# Nanobody substitutions at the surface of an ABM domain protein

A lysine on a helix stands out at the binding site of the target, an ABM domain-containing protein from Hyphomicrobiales. It lies beside a nonpolar patch of methionine, leucine and alanine. Nothing was tested at the bench: all structures and binding effects below are model predictions.

Target sequence: MQSKVIELVSFSLKPSADPGAFLSDNAAVEAFCRGQEGFVSRRLSRDDNGGWVDCVEWESMEAAQAAAKAIGKAEGVGPWLAAIDMDGLAMRHLTVQAAL

Starting nanobody sequence: QVQLQESGGGLVQPGGSLRLSCAASGDKIHIWAWGWYRQAPGHQRELVAVKILGGIPFYTESVKGRFTISRDNARKMVYLQMNSLKPEDTAVYYCNADILAKVGGDDVFYDYWGQGTQVTVSS

This is the structural model for those sequences.
Amino acid sequence: MQSKVIELVSFSLKPSADPGAFLSDNAAVEAFCRGQEGFVSRRLSRDDNGGWVDCVEWESMEAAQAAAKAIGKAEGVGPWLAAIDMDGLAMRHLTVQAAL
Amino acid sequence: QVQLQESGGGLVQPGGSLRLSCAASGDKIHIWAWGWYRQAPGHQRELVAVKILGGIPFYTESVKGRFTISRDNARKMVYLQMNSLKPEDTAVYYCNADILAKVGGDDVFYDYWGQGTQVTVSS
């Protein structure tokens, strides 16, 4: 029985990026996630200071890592990824210990 | 133009250690993921280790506990520390990276490969 995994990615957008366009481009990321084996759910959130969190639940660590390796080559995802300030991006994988 | 350059391969006795290095060149690049792959004669290329951003590294089962991948983001380098080497580890080792790079002023994601470095584990 595999433990579910939360992939937690925090970031800011590049100063030149338009948040509205970023949200429009997000449709490609939604399509990618739906096609990935082991995808459970996703929440893309923003705070009041321009910080973003992409919180994705996967059925396993293996599914999370496979998706993370594949997303850069996914059709249509490039503009979404290119808007992100990669210098400040942080990614964590967390094993779910309790859920309701 | 992005290029990957491996170093650190060589001949080593069983039980020995080697450290592979790989450097990415290019202006204003961001390395999404580093990987090490290997290919032995008569076999398909196989994944050895991958490190995606700050996440937990993945290792193929045959190298778990013996190999360690690490990255130095400031120097745009990835390393593979290979301990307790076995004859079965003999292969050409390839550095791989998923990189966001500017091409003609646009940010583009590409999958890049090094030329390979030979690791030979033999008495």

Residues are numbered sequentially along each chain, without an antibody numbering scheme. Each step modified the working design, meaning the best binder found up to that point, and was compared with it. All substitutions were in the binder.

## The nonpolar patch

Step 1 introduced L100Y, D106K and F109W in CDR3, and the variant was predicted to bind more weakly than the working design. Binder L100 had grazed target M86, D106 had no steady partner, and F109 had rested against target G72 and L81. The variant could not be placed reliably, so added bulk and reversed charge were both possible causes.

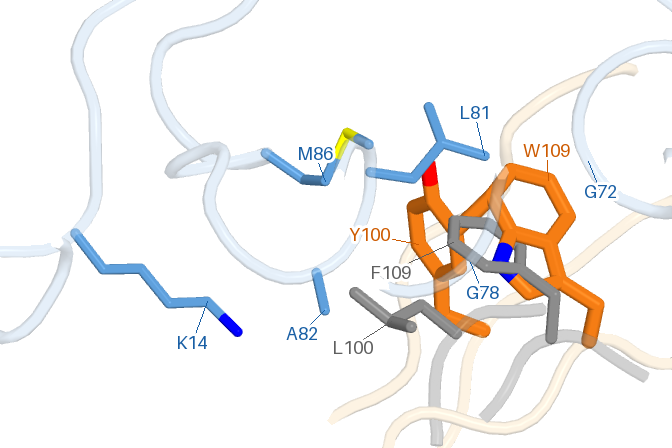
F109W and L100Y near target G72, L81 and M86, with old side chains gray, new ones orange and target residues blue. In every panel, a dashed line is a polar contact in that particular model; the text follows the consensus of the predictions, so the two can differ.

In step 2, W32K in CDR1 and L53F in CDR2 likely made a looser binder. Binder W32 had hydrogen-bonded to the backbone of target A68 while touching I71, L81 and M86, and binder L53 had met target L89 and M91. No dependable pose emerged. A charged lysine was plausibly a poor replacement for a ring in such nonpolar surroundings.

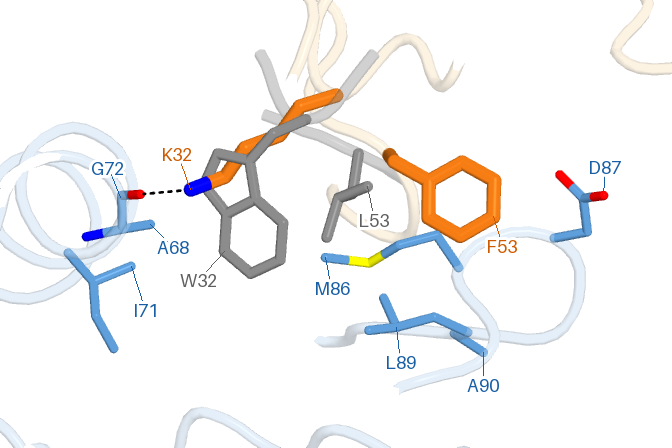
W32K and L53F near target A68, I71, M86 and L89.

## The helix carrying Q65 and K69, and its surroundings

Step 3 combined F58I in CDR2 with L100D, giving predicted binding comparable to the working design, which was retained. Binder I58 settled against target Q65, which the phenylalanine had only brushed, and binder G55 gained a backbone hydrogen bond with target M91. D100 lost the faint contact with target M86. Small gains and losses may have cancelled.

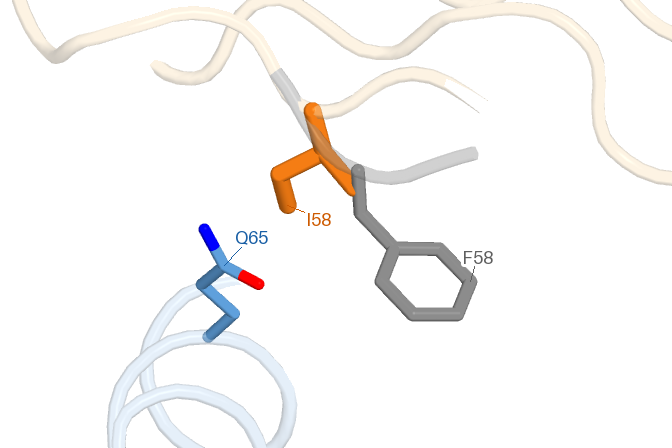
F58I beside target Q65.

With F58Y and D98G in place at step 4, the binder appeared to underperform the working design in the model. D98 in CDR3 had formed a salt bridge with target K69, which glycine cannot do. That loss was a reasonable suspect, although the uncertain pose left the tyrosine's effect near target Q65 unknown.

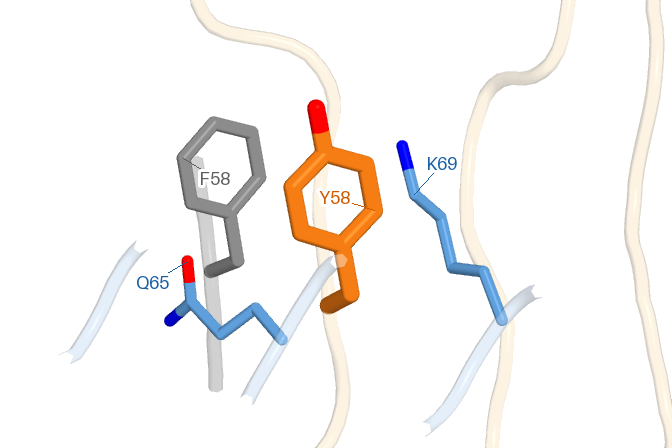
F58Y near target Q65 and K69.

Step 5 paired A33F in CDR1 with G54E in CDR2, and predicted binding was weaker. Binder A33 and G54 had lain just within reach of target K69 and M91, respectively. Much larger side chains may not have fitted there, but no trustworthy complex was available to show this.

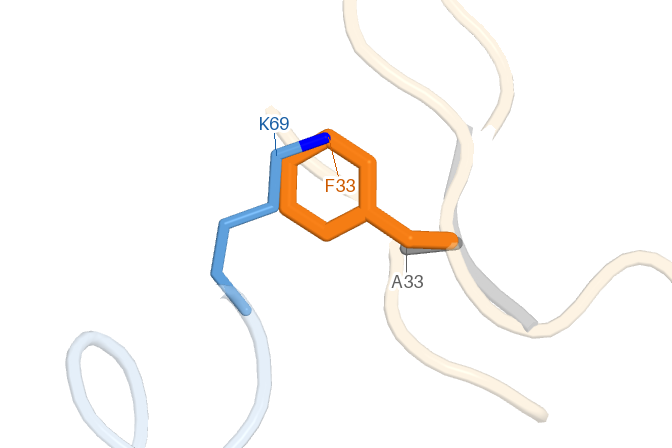
A33F near target K69, with the variant overlaid on the earlier design's pose.

L53Y and D111N, in step 6, were expected to loosen binding. The first put a polar aromatic ring where leucine had touched target L89 and M91. The second removed the CDR3 charge that had paired with target K73. Either could have mattered, and the binding mode was unresolved.

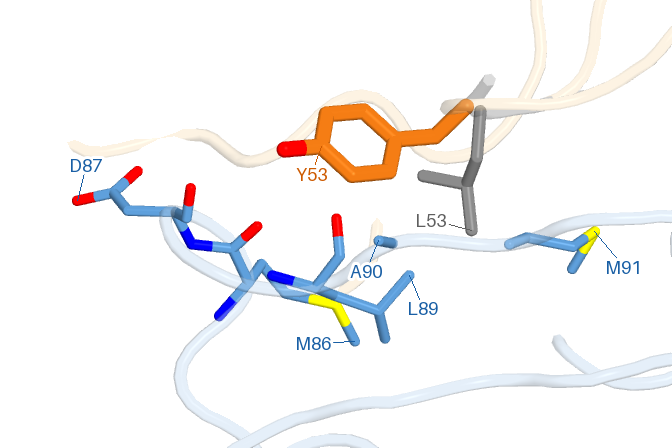
L53Y near target L89 and M91, with the variant superimposed on the earlier pose.

Step 7 combined L53Y with L100H and gave a weaker predicted binder, also without a reliable pose. Every aromatic replacement of binder L53 had now fared poorly, suggesting that the surface at target L89 and M91 suited leucine better. Each had come with another substitution, however, here a polar ring near target M86.

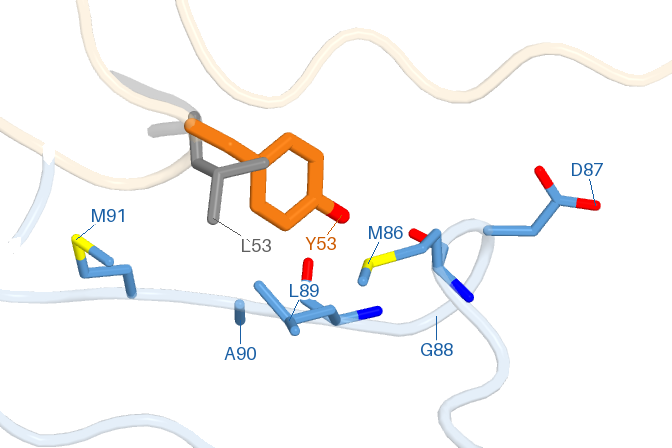
L53Y beside target M86, L89 and M91, with the variant laid onto the earlier pose.

## The lysines facing CDR3

With I56S in CDR2 and D107Q in CDR3, the step 8 variant appeared to match the working design in predicted binding and was not adopted. Binder S56 kept the hydrogen bond to target Q65, as befits a bond made by the backbone. Q107 stayed against target A82 but lost the salt bridge with K14. New contacts from binder G55 to target M91 and binder F58 to target M61 may have compensated.

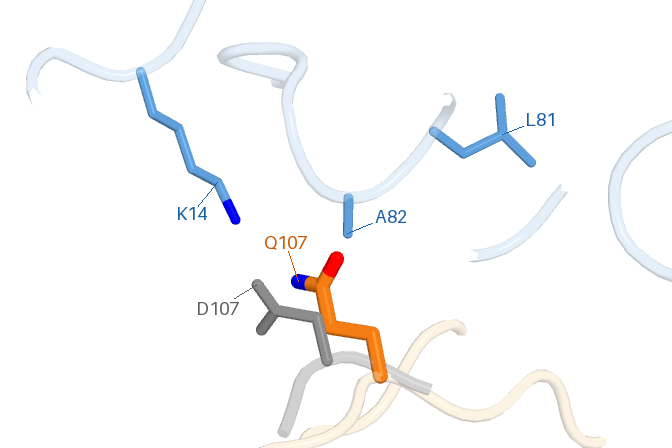
D107Q near target K14, L81 and A82.

Step 9 introduced K102E and D111E in CDR3, and the variant was predicted to bind more tightly. Binder position 102 had no steady partner before or after, and E111 kept the salt bridge with target K73, so the contacts did not explain the gain. Replacing a positive charge with a negative one may have suited this lysine-rich site. Both substitutions entered the working design.

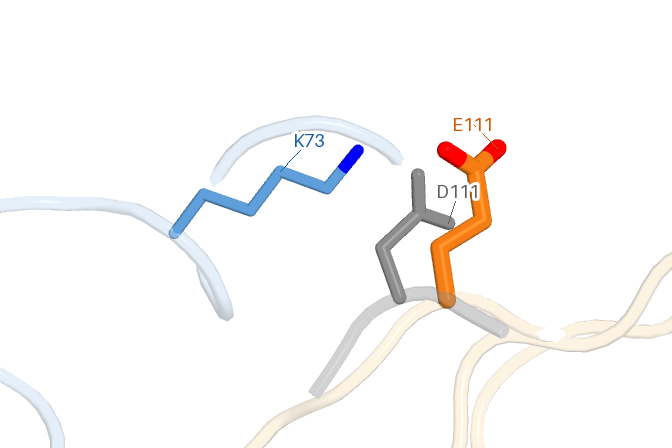
D111E beside target K73.

In step 10, D107N and F109Y likely made a looser binder than the new working design. Binder N107 remained against target A82 but exchanged the salt bridge with K14 for a neutral hydrogen bond. Y109 touched target K73 as well as G72. In this setting, the extra contact perhaps did not repay the lost charge pairing.

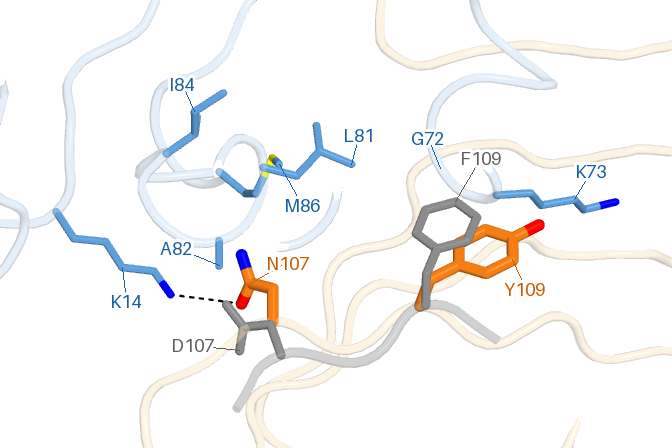
D107N and F109Y near target K14, G72, K73 and A82.

## The surface around A68 and M86

Step 11 tested W32F with G54I and gave a far weaker predicted binder, with no credible pose. Phenylalanine kept an aromatic ring but lacked the NH with which binder W32 could bond to the backbone of target A68. Isoleucine also added bulk near target M91, so the cause was not isolated.

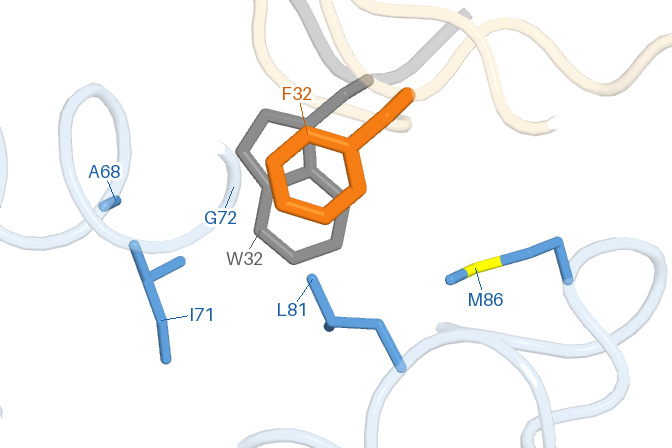
W32F near target A68, I71, L81 and M86.

With I52K in CDR2 and D107S at step 12, the modelled binder fell far short of the working design. Binder I52 had nestled against target A68, K69 and M91, where a lysine would bring like charges together. Serine also gave up the salt bridge with target K14. These explanations were tentative, because the variant could not be positioned with confidence.

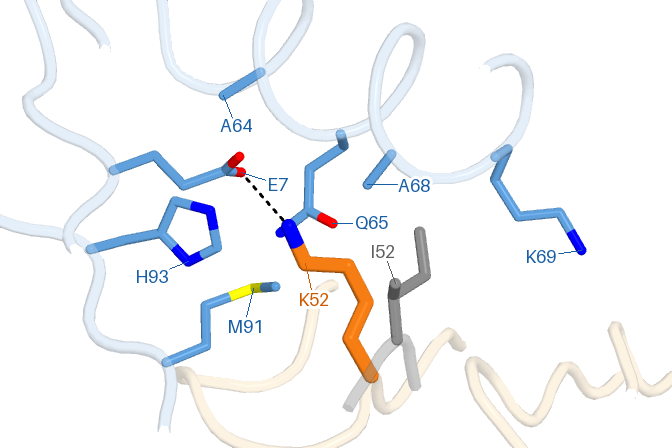
I52K among target Q65, A68, K69 and M91.

The step 13 variant, W32Q with G54S, was predicted to bind far more weakly, and its pose was uncertain. Glutamine can donate a hydrogen bond but offers no broad ring to target I71, L81 and M86. Together with the lysine and phenylalanine variants, this suggested that binder position 32 needed both features, although serine at 54 may have contributed.

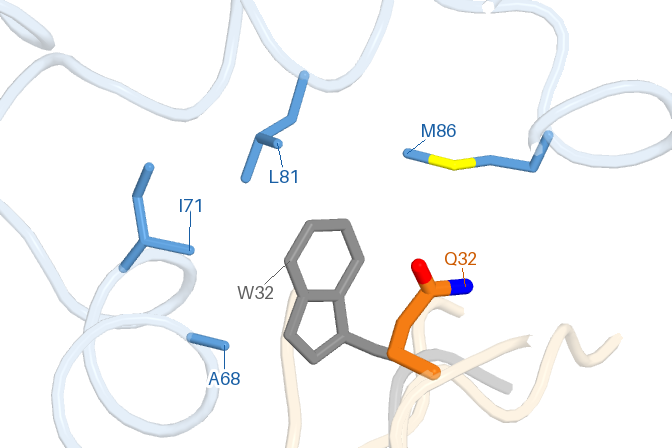
W32Q near target A68, I71, L81 and M86.

A33S and L100F, in step 14, were expected to tighten binding. Binder S33 added a hydrogen bond to target K69, and F100 spread across target L81, A82 and M86, where leucine had reached only M86. Salt bridges also appeared from binder D98 to target K73 and from binder E102 to target K14. A small hydroxyl and a fully nonpolar ring seemed to suit their respective partners, and both were carried forward.

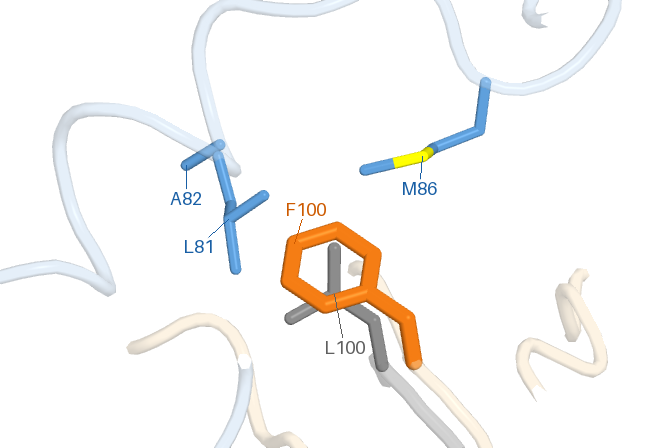
L100F beside target L81, A82 and M86.

## The CDR2 and CDR3 contact surfaces

Step 15 combined E102M, D107F and F109L, producing a much weaker predicted binder than the updated working design. M102 lost the salt bridge with target K14, L109 kept target G72 but lost K73, and F107 merely retained target A82. Binder F100 also lost contact with A82. Removing acidic groups near the target's lysines probably cost more than the added nonpolar surface returned.

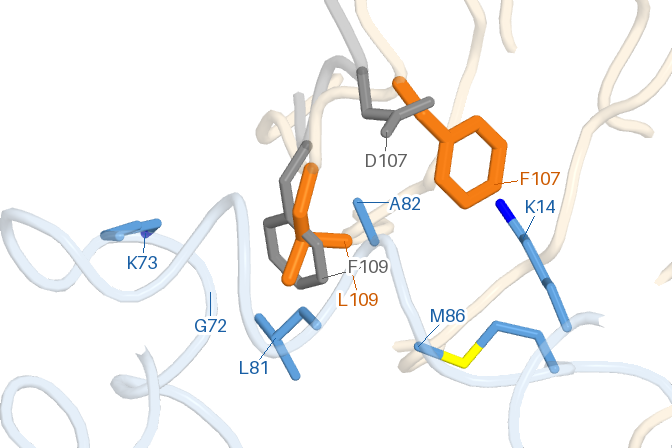
D107F and F109L near target K14, G72, K73 and A82.

With S33T and G54A in place at step 16, the binder appeared to underperform the working design by a wide margin in the model. Binder T33 touched target K69 but no longer hydrogen-bonded to it, while A54 only skimmed target M91, as glycine had. The extra methyl at 33 may have misdirected the hydroxyl, or the CDR2 loop may have needed glycine's flexibility.

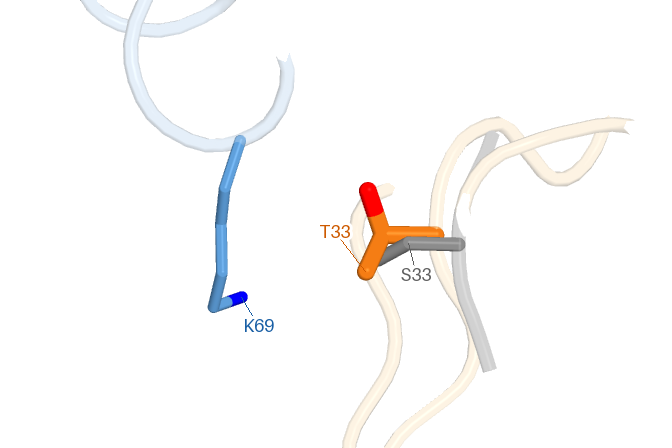
S33T beside target K69.

Step 17 changed CDR2 with G55Q, I56M and F58T, and predicted binding was far weaker. Binder Q55 gained contact with target Q65 and a hydrogen bond to H93. M56 kept its backbone bond to target Q65 but lost M61 and H93, and T58 remained marginal. Other contacts shifted, with binder W32, I52 and L53 leaving target L81, M91 and L89, respectively. New contacts, including a backbone bond from binder G54 to target H93, apparently did not offset this lost packing.

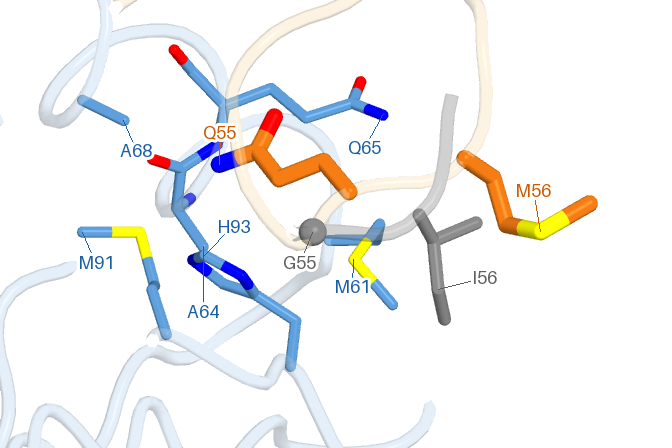
G55Q and I56M near target M61, Q65 and H93.

In step 18, the reversions S33A, F100L and E111D likely made a much looser binder. Binder A33 lost the hydrogen bond to target K69, and L100 kept target A82 but not L81 or M86. D111 still paired with target K73. The result supported the joint value of serine and phenylalanine without separating their contributions.

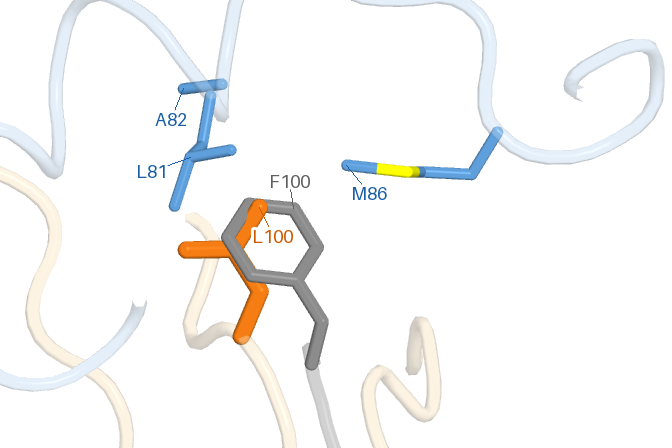
F100L beside target L81, A82 and M86.

Step 19 combined F58I, D107N and F109Y, yielding a stronger predicted binder that became the working design. Binder I58 lay against target Q65, and Y109 kept target G72 and K73. Where D107 had only touched target A82, N107 hydrogen-bonded to K14 and to the backbone of L81, A82 and I84, and also reached M86. Binder G105 and D106 gained contacts with target K14 and A82, respectively, while binder W32 traded target I71, L81 and M86 for L89.

The same CDR3 pair had lowered predicted binding in step 10. This time binder E102 already supplied the charge for target K14, which may have freed position 107 to use an amide against the target backbone. F58I and the step 14 substitutions also distinguished the two cases.

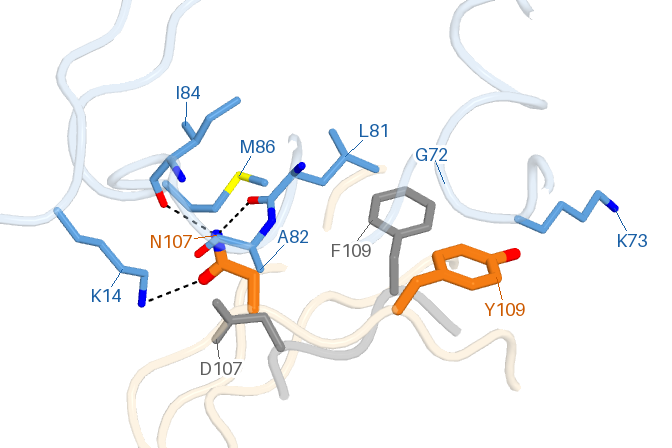
D107N and F109Y near target K14, K73, L81, A82 and I84, with the old binder laid onto the new pose.

## The interface as a whole

The step 19 design was the best overall, with a confidently modelled interface and far stronger predicted binding than the starting nanobody. It carried A33S, F58I, L100F, K102E, D107N, F109Y and D111E.

Final nanobody sequence: QVQLQESGGGLVQPGGSLRLSCAASGDKIHIWSWGWYRQAPGHQRELVAVKILGGIPIYTESVKGRFTISRDNARKMVYLQMNSLKPEDTAVYYCNADIFAEVGGDNVYYEYWGQGTQVTVSS

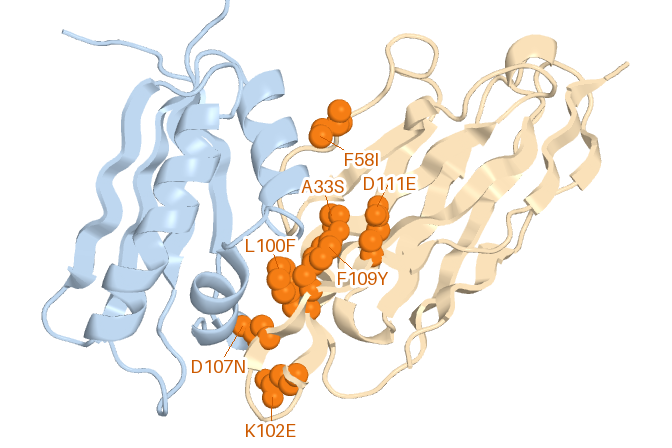
The final complex, with the target pale blue, the binder pale orange and side chains that differ from the start shown as orange spheres.

Since substitutions were always made in groups, preferences at single positions remain inferences. The predictions favored polar partners for the target's lysines: binder S33, N96 and D98 around K69, and binder E102 and N107 at K14. Target K73 was met by an aromatic ring at binder 109, while its earlier salt bridge with E111 was absent from the final pose.

On the nonpolar surface, the predictions favored tryptophan at binder 32, bonded to the backbone of target A68, and phenylalanine at 100 over target L81 and M86. Aliphatic residues suited binder 52, 53 and 58 along target Q65, A68 and M91. Asparagine at 107 suited the target backbone around A82 in the design where E102 paired with K14.

The predictions argued against replacing binder W32 or G54, placing aromatics at 53, going larger than serine at 33, adding positive charge near target K69, or leaving the target's lysines without acidic partners.